A loop glutamate, lying just beyond a hydrophobic strand, marked the binding site on a nucleoplasmin-like domain-containing protein from flowering plants (Mesangiospermae). The binder was a nanobody of 119 residues. All structures and binding effects described here were predictions, and experiments might show otherwise.

Target sequence: MALPMEFWGVEVKAGQPLKVVPGEAKILHLSQASLGESKNSKSSDSVPLFVNFDGQKLVLGTLSPDKFPQLAFDLVFEKEFELSHNWKHGSVFFCGYMTVVQEGYPFAQIYILMEFIHQLDILCAWT

Starting nanobody: QVQLQESGGGLVQPGGSLRLSCAASGFALILYIMSWVRQAPGEGREWVSSILNSGSRTYYADSVKGRFTIARDNVKNTLYLLMDSLKSDDTAVYYCARVSLSRGLFDSWGQGTQVTVSS

Modelled complex:
Amino acid sequence: MALPMEFWGVEVKAGQPLKVVPGEAKILHLSQASLGESKNSKSSDSVPLFVNFDGQKLVLGTLSPDKFPQLAFDLVFEKEFELSHNWKHGSVFFCGYMTVVQEGYPFAQIYILMEFIHQLDILCAWT
Amino acid sequence: QVQLQESGGGLVQPGGSLRLSCAASGFALILYIMSWVRQAPGEGREWVSSILNSGSRTYYADSVKGRFTIARDNVKNTLYLLMDSLKSDDTAVYYCARVSLSRGLFDSWGQGTQVTVSS
Repeated sequence: MALPMEFWGVEVKAGQPLKVVPGEAKILHLSQASLGESKNSKSSDSVPLFVNFDGQKLVLGTLSPDKFPQLAFDLVFEKEFELSHNWKHGSVFFCGYMTVVQEGYPFAQIYILMEFIHQLDILCAWT
Repeated sequence: QVQLQESGGGLVQPGGSLRLSCAASGFALILYIMSWVRQAPGEGREWVSSILNSGSRTYYADSVKGRFTIARDNVKNTLYLLMDSLKSDDTAVYYCARVSLSRGLFDSWGQGTQVTVSS
């Protein structure tokens, strides 16, 4: 039986904002961002992460190589959004999952998704 | 700090109307699915309505469909529930709740606002 969700992940390069479109009747859960490898980064680098969604630009958080090389999120996007950052020493990788939002009672789908997320957290790494 | 503060409840006669508000602080409302949930005396919590991040889709429990309207103002960081044609069965404490897919169905809600419908 197919699961009701689909893994998602993208690489975002400095100065190259990336538009993400969840798709018709889907929502995307943005779960994590991580710094990629870098040849010349300083441990004191500060990497703000930006999203542009529905006419608003927001800071999602700030990564740093020495203290916060990755951040967890619990954010949902129902339509297109744009990710960007200004870290010149490498890429930032975003990951999460997508699921179909059916008409009617959305709590049933959310409950099913929560059970799968808890199991996948064990597989995806620590926390 | 994440906070949700409901207001606008009160005593109303059957057939009346109320507008509930929920002021959110400590987070950007636009990044979350939001819901209204109610709890009548001696009963469990009942989902009332949900609204997606931009307001593009809204969902209602069958018991309130056609009578209640959920809305959001993402610039003011405020969630609303417009209740029309109120019935005695709508008497409950109404909570504004933030949906979390990773921490459980709702990870934050306020103290609630009482709605009482009686003749």

Residues were numbered sequentially along each chain, not by an antibody scheme. In the starting complex, CDR2 met that glutamate, target Glu78, while CDR1 lay against neighbouring strands and CDR3 reached target Asp74 and the helix bearing Phe107. Each mutant was made from, and compared with, the best nanobody so far, termed the working design.

The first mutation, N53P, replaced a CDR2 asparagine that touched target Phe53 and hydrogen-bonded to Glu78 and the Val76 backbone. Predicted binding surpassed that of the starting nanobody, and the mutant became the working design. Proline gave up those bonds and rested against target Phe53 and Val76. Its rigid, nonpolar ring may have suited this hydrophobic patch and steadied the loop.

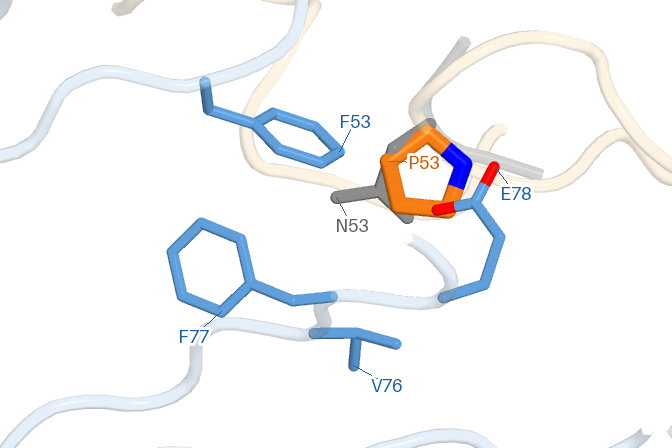
N53P beside target Phe53, Val76, Phe77 and Glu78, with the old side chain gray, the new one orange and target residues blue. Dashes in these pictures mark polar contacts in a single prediction; the text counts only contacts that most of the models share.

I30H changed a CDR1 residue lying against target Phe53 and Gln56, and the accompanying S50M a CDR2 residue that grazed target Pro106. The pair seemed to hurt predicted binding severely. No reliable complex emerged, so contacts could not explain the loss.

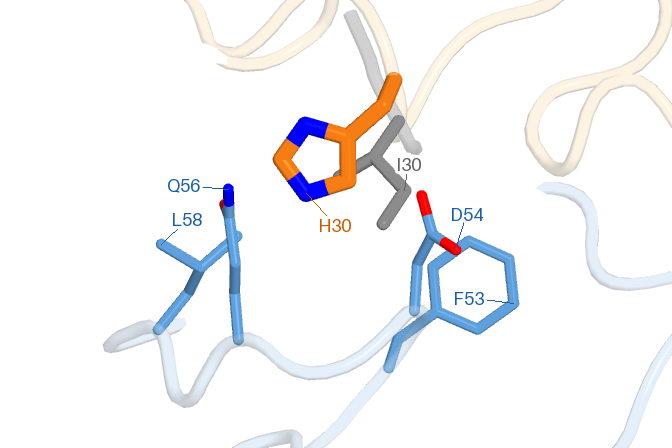
I30H with target Phe53, Asp54, Gln56 and Leu58.

S56N altered a CDR2 serine that touched and hydrogen-bonded to target Glu78. On this prediction, it would make binding much weaker. Asparagine still touched the glutamate but made no hydrogen bond, suggesting that the shorter serine placed its donor where the carboxylate could accept it.

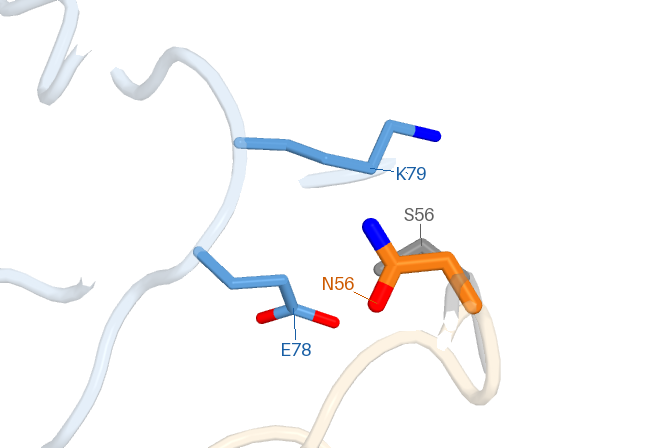
S56N with target Glu78 and Lys79.

P53N restored asparagine where proline had met target Phe53 and Val76, while L105R replaced a CDR3 leucine resting on target Phe107. Modelled binding trailed that of the working design. Asparagine regained its hydrogen bonds, but arginine only brushed target Ile110, and binder Trp47 lost target Pro106. The reversion probably contributed, given the earlier result, and a charged side chain may have fitted the nonpolar helix poorly.

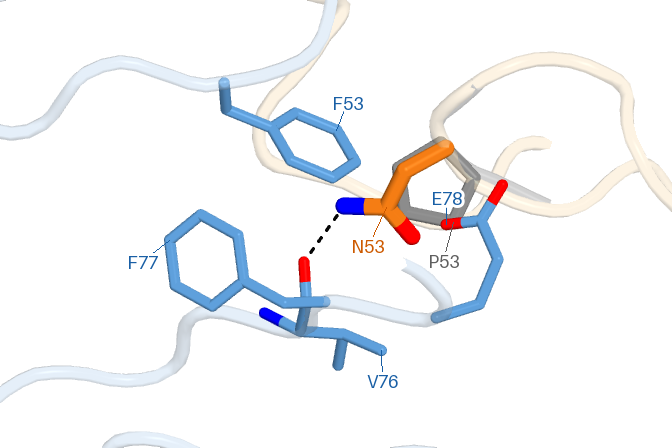
P53N with target Phe53, Val76, Phe77 and Glu78.

In CDR1, Y32N exchanged a tyrosine that leaned on target Leu75. The mutation appeared to impair computed binding. Asparagine found no lasting partner, and binder Ala28 parted from target Leu58. The aromatic ring had probably both covered the leucine and helped position the loop.

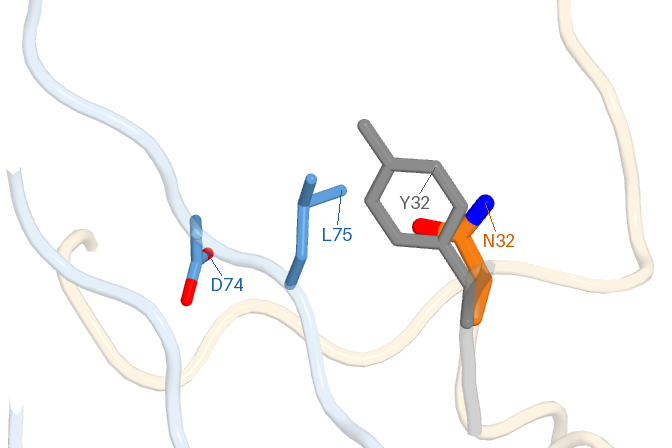
Y32N with target Asp74 and Leu75.

S50M, at the serine skimming target Pro106, was next paired with F106T, at a CDR3 phenylalanine that met target Phe107. Together they were predicted to weaken binding. Methionine settled against target Pro106 and the backbone of binder Ser102 bonded to target His118, but threonine made no stable contact. Loss of the aromatic pairing may have outweighed those gains.

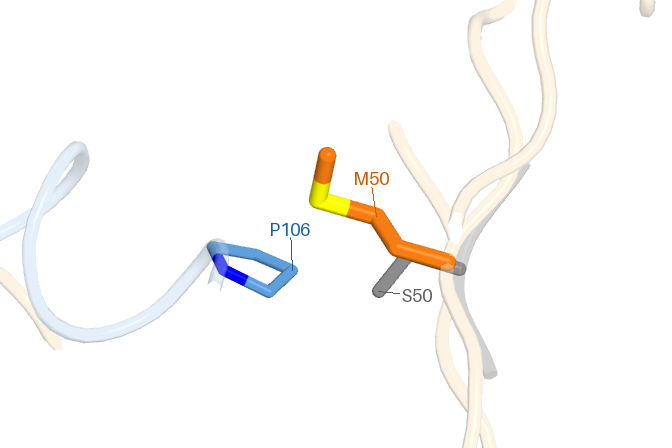
S50M with target Pro106.

Another mutant combined P53N, S54G, S102A and L105E. Binder Pro53 had touched target Phe53 and Val76, and binder Ser54 had bonded to target Glu78 while touching Phe53, Asp54 and Lys79. In CDR3, Ser102 had bonded to target Asp74 and Leu105 had met target Phe107. Predicted binding fell short of the working design's. Glycine and alanine bonded only through their backbones, and the new glutamate scarcely reached target Met114. The missing hydroxyls plausibly cost more than was gained from added contacts with target Tyr105, Ile110, Met114 and His118, although no mutation was isolated.

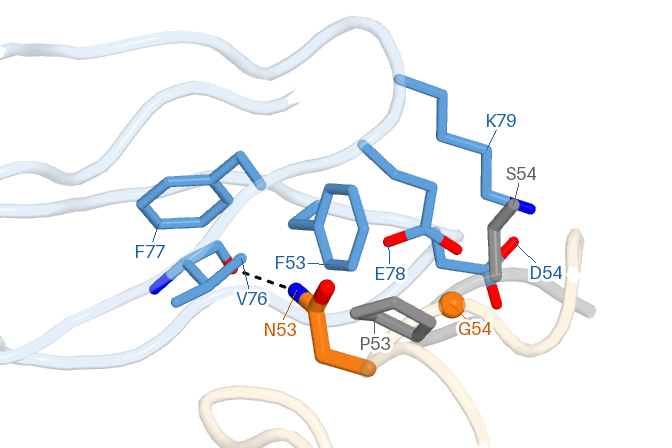
S54G and P53N with target Phe53, Asp54, Val76, Glu78 and Lys79.

P53R and S100V replaced the proline beside target Phe53 and Val76 and a CDR3 serine hydrogen-bonded to target Asp74. The combination looked very damaging to modelled binding. The nanobody could not be placed with confidence. A long cation in a nonpolar patch and the removal of a hydroxyl were both possible causes.

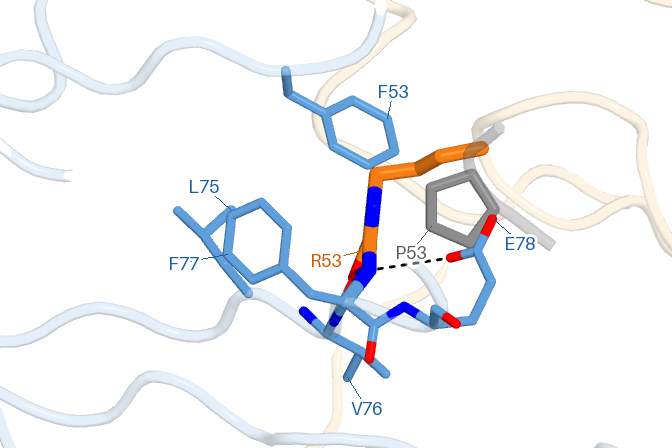
P53R with target Phe53, Leu75, Val76, Phe77 and Glu78.

L52F and S56I, at residues contacting target Glu78, came with S100R and L101Y, at residues bonded to target Asp74. Binder Leu101, which bonded through its backbone, also lay against target His29, Val76, Ile110 and Leu113. Binding was expected to be much weaker. Both new rings reached target Ile27 and arginine formed a salt bridge with target Asp74, but isoleucine could not bond to target Glu78. As with S56N, that loss may have dominated.

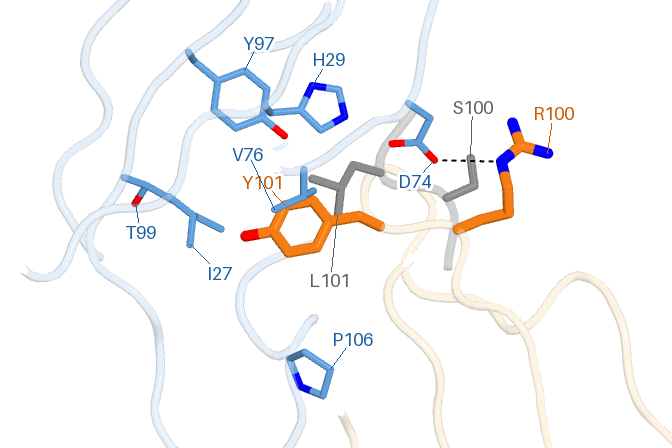
L101Y and S100R with target Ile27, His29, Asp74 and Val76.

S50W, S54E, S102K and R103H were introduced together. Binder Ser54 and Ser102 had hydrogen-bonded to target Glu78 and Asp74, respectively, whereas binder Ser50 and Arg103 had only grazed target Pro106 and Asp74. Computed binding lagged far behind that of the working design. No dependable pose was found, so repulsion between the new glutamate and target Glu78 remained a conjecture.

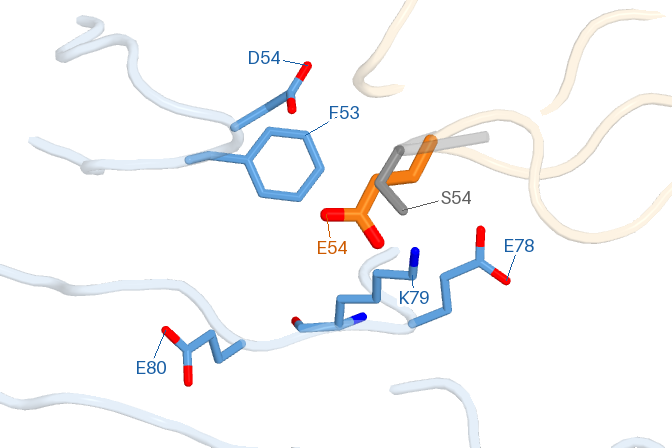
S54E with target Phe53, Asp54, Glu78, Lys79 and Glu80.

S54H alone replaced the serine that held target Glu78 by both hydroxyl and backbone. It seemed to harm predicted binding greatly. Histidine kept the backbone bond but not the side-chain bond, and nearby contacts shifted, with binder Pro53 leaving target Phe53 and binder Ile30 trading target Gln56 for Asp54. The position apparently suited a small hydroxyl better than a bulky ring.

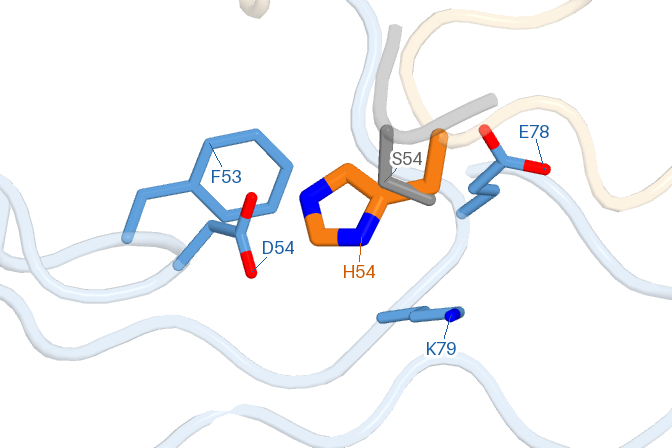
S54H with target Phe53, Asp54, Glu78 and Lys79.

L31Y and L105W enlarged a CDR1 leucine nestled among target Leu58, Leu75 and Phe77 and the CDR3 leucine on target Phe107. By this prediction, they would weaken binding sharply. The complex was too uncertain to interpret, though tyrosine might have been too large or polar for its hydrophobic surroundings.

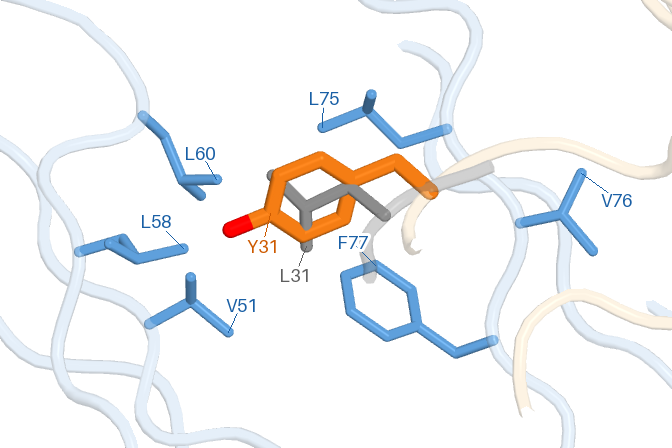
L31Y with target Val51, Leu58, Leu60, Leu75 and Phe77.

L101W changed the leucine against target His29, Val76, Ile110 and Leu113, and L105S the one against target Phe107. Predicted binding exceeded that of the working design, and both mutations were carried forward. Tryptophan spanned target Ile27, His29, Val76 and Ile110. Serine made no steady contact, but binder Val99 now met target Phe107. The broad indole probably filled the space between strands and helix more fully, although its effect was not separated from that of L105S.

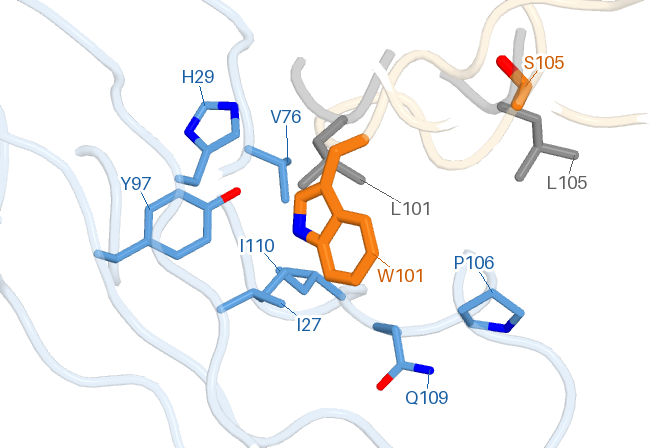
L101W and L105S with target Ile27, His29, Val76, Tyr97 and Ile110.

S54G and W101I then replaced a serine bonded to target Glu78 and the new tryptophan between strands and helix. The pair appeared to hurt computed binding badly. Glycine made only a backbone bond to target Lys79, isoleucine no longer reached target Ile27 or Ile110, and contacts with target Gln56 were lost elsewhere. Smaller side chains may have loosened the hold of both CDR2 and CDR3.

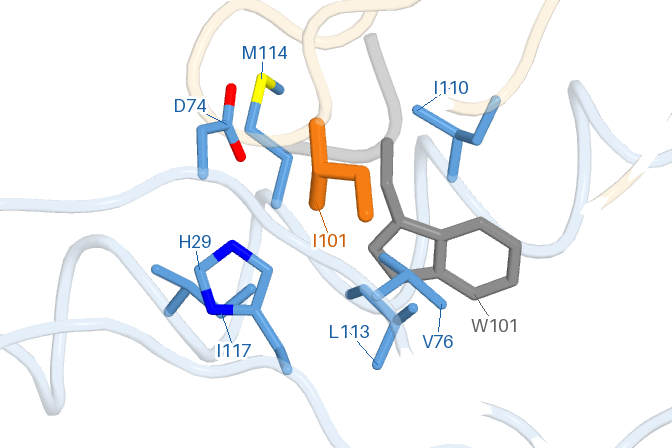
W101I with target His29, Asp74, Val76, Ile110 and Leu113.

L52F, R57I and Y59H in CDR2 were combined with G104A in CDR3. Binder Leu52 and Tyr59 had rested on target Glu78 and Pro106, respectively, while binder Arg57 and Gly104 had merely brushed target Val101 and Phe107. The set was predicted to strengthen binding and entered the working design. On the target, phenylalanine now reached Ile27, Val76, Glu78 and Val101, isoleucine met Glu78 and Val101, histidine touched Glu103, and alanine lay against Phe107 and Ile110. Wider nonpolar coverage, with the bonding serines intact, was the likely benefit, but no single mutation could be credited.

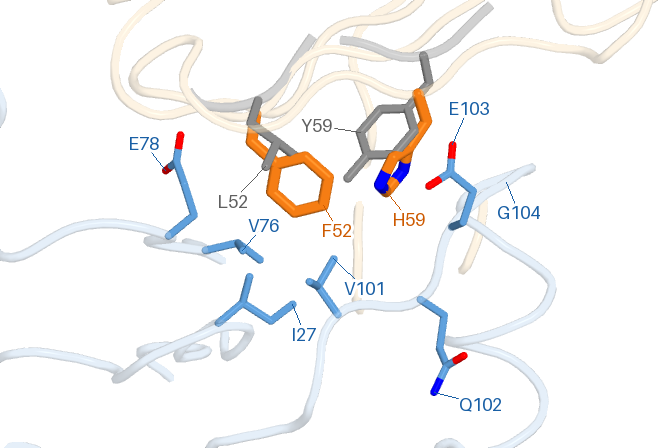
Y59H and L52F with target Ile27, Val76, Glu78, Val101 and Glu103.

P53L, at the proline on target Phe53, was paired with W101I. The tryptophan by now also touched target Gln109 and hydrogen-bonded to target Tyr97 and, through its backbone, Asp74. Modelled binding fell far below that of the working design. Leucine added contacts with target Val76, Phe77 and Glu78, whereas isoleucine gained target Leu113 but lost Ile27, Tyr97 and Gln109. The new contacts apparently could not replace the indole's reach, the proline's rigidity, or both.

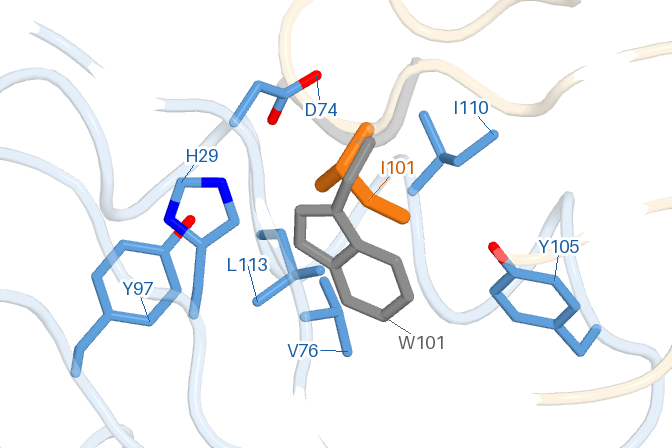
W101I with target His29, Asp74, Val76, Tyr97 and Ile110.

S54D, W101V, S102N and F106E altered serines bonded to target Glu78 and Asp74, the tryptophan bonded to target Tyr97, and the phenylalanine against target Phe107. They seemed to reduce predicted binding drastically. No trustworthy pose was obtained. Acidic groups near a glutamate and a nonpolar ring, along with loss of the indole, might each have contributed.

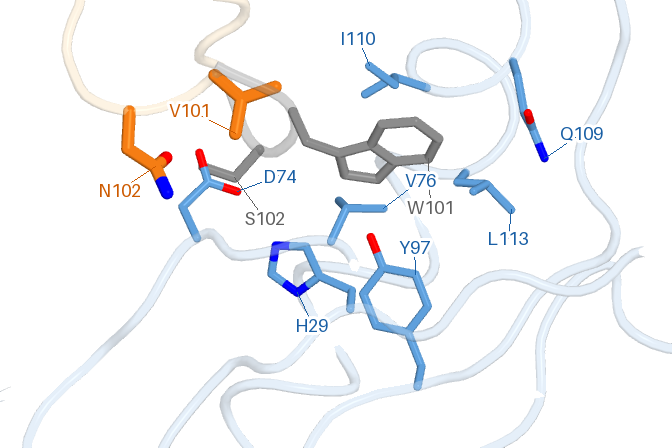
W101V and S102N, laid onto the earlier design's pose, with target His29, Asp74, Val76, Tyr97 and Ile110.

The best design overall carried L52F, N53P, R57I, Y59H, L101W, G104A and L105S. It was predicted to bind far better than the starting nanobody, and its interface was modelled with confidence.

Final nanobody: QVQLQESGGGLVQPGGSLRLSCAASGFALILYIMSWVRQAPGEGREWVSSIFPSGSITHYADSVKGRFTIARDNVKNTLYLLMDSLKSDDTAVYYCARVSWSRASFDSWGQGTQVTVSS

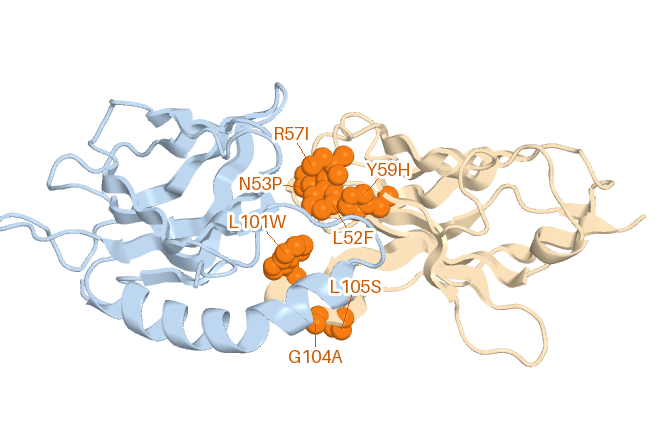
The whole final complex, with the target pale blue, the binder pale orange and side chains differing from the start as orange spheres.

Overall, the predictions favored small hydroxyl groups facing the target's acidic loop residues: binder Ser54 and Ser56 at target Glu78, and, on less direct evidence, binder Ser100 and Ser102 at target Asp74. Around these they favored nonpolar coverage, with proline at binder position 53 against target Phe53, and large aromatics at positions 52 and 101 over target Ile27 and Val76, supported by isoleucine at 57. Binder Ile30, Leu31 and Tyr32 were best left in place in CDR1, while binder Trp47, Val99, Ala104 and Phe106 covered the start of the target helix, where leucine at binder position 105 was dispensable. The predictions disfavored replacing those serines or shrinking the aromatics at binder positions 32, 101 and 106, although the latter two were changed only in combinations. Every mutant that introduced a charged side chain also fared worse, even one that gained a salt bridge.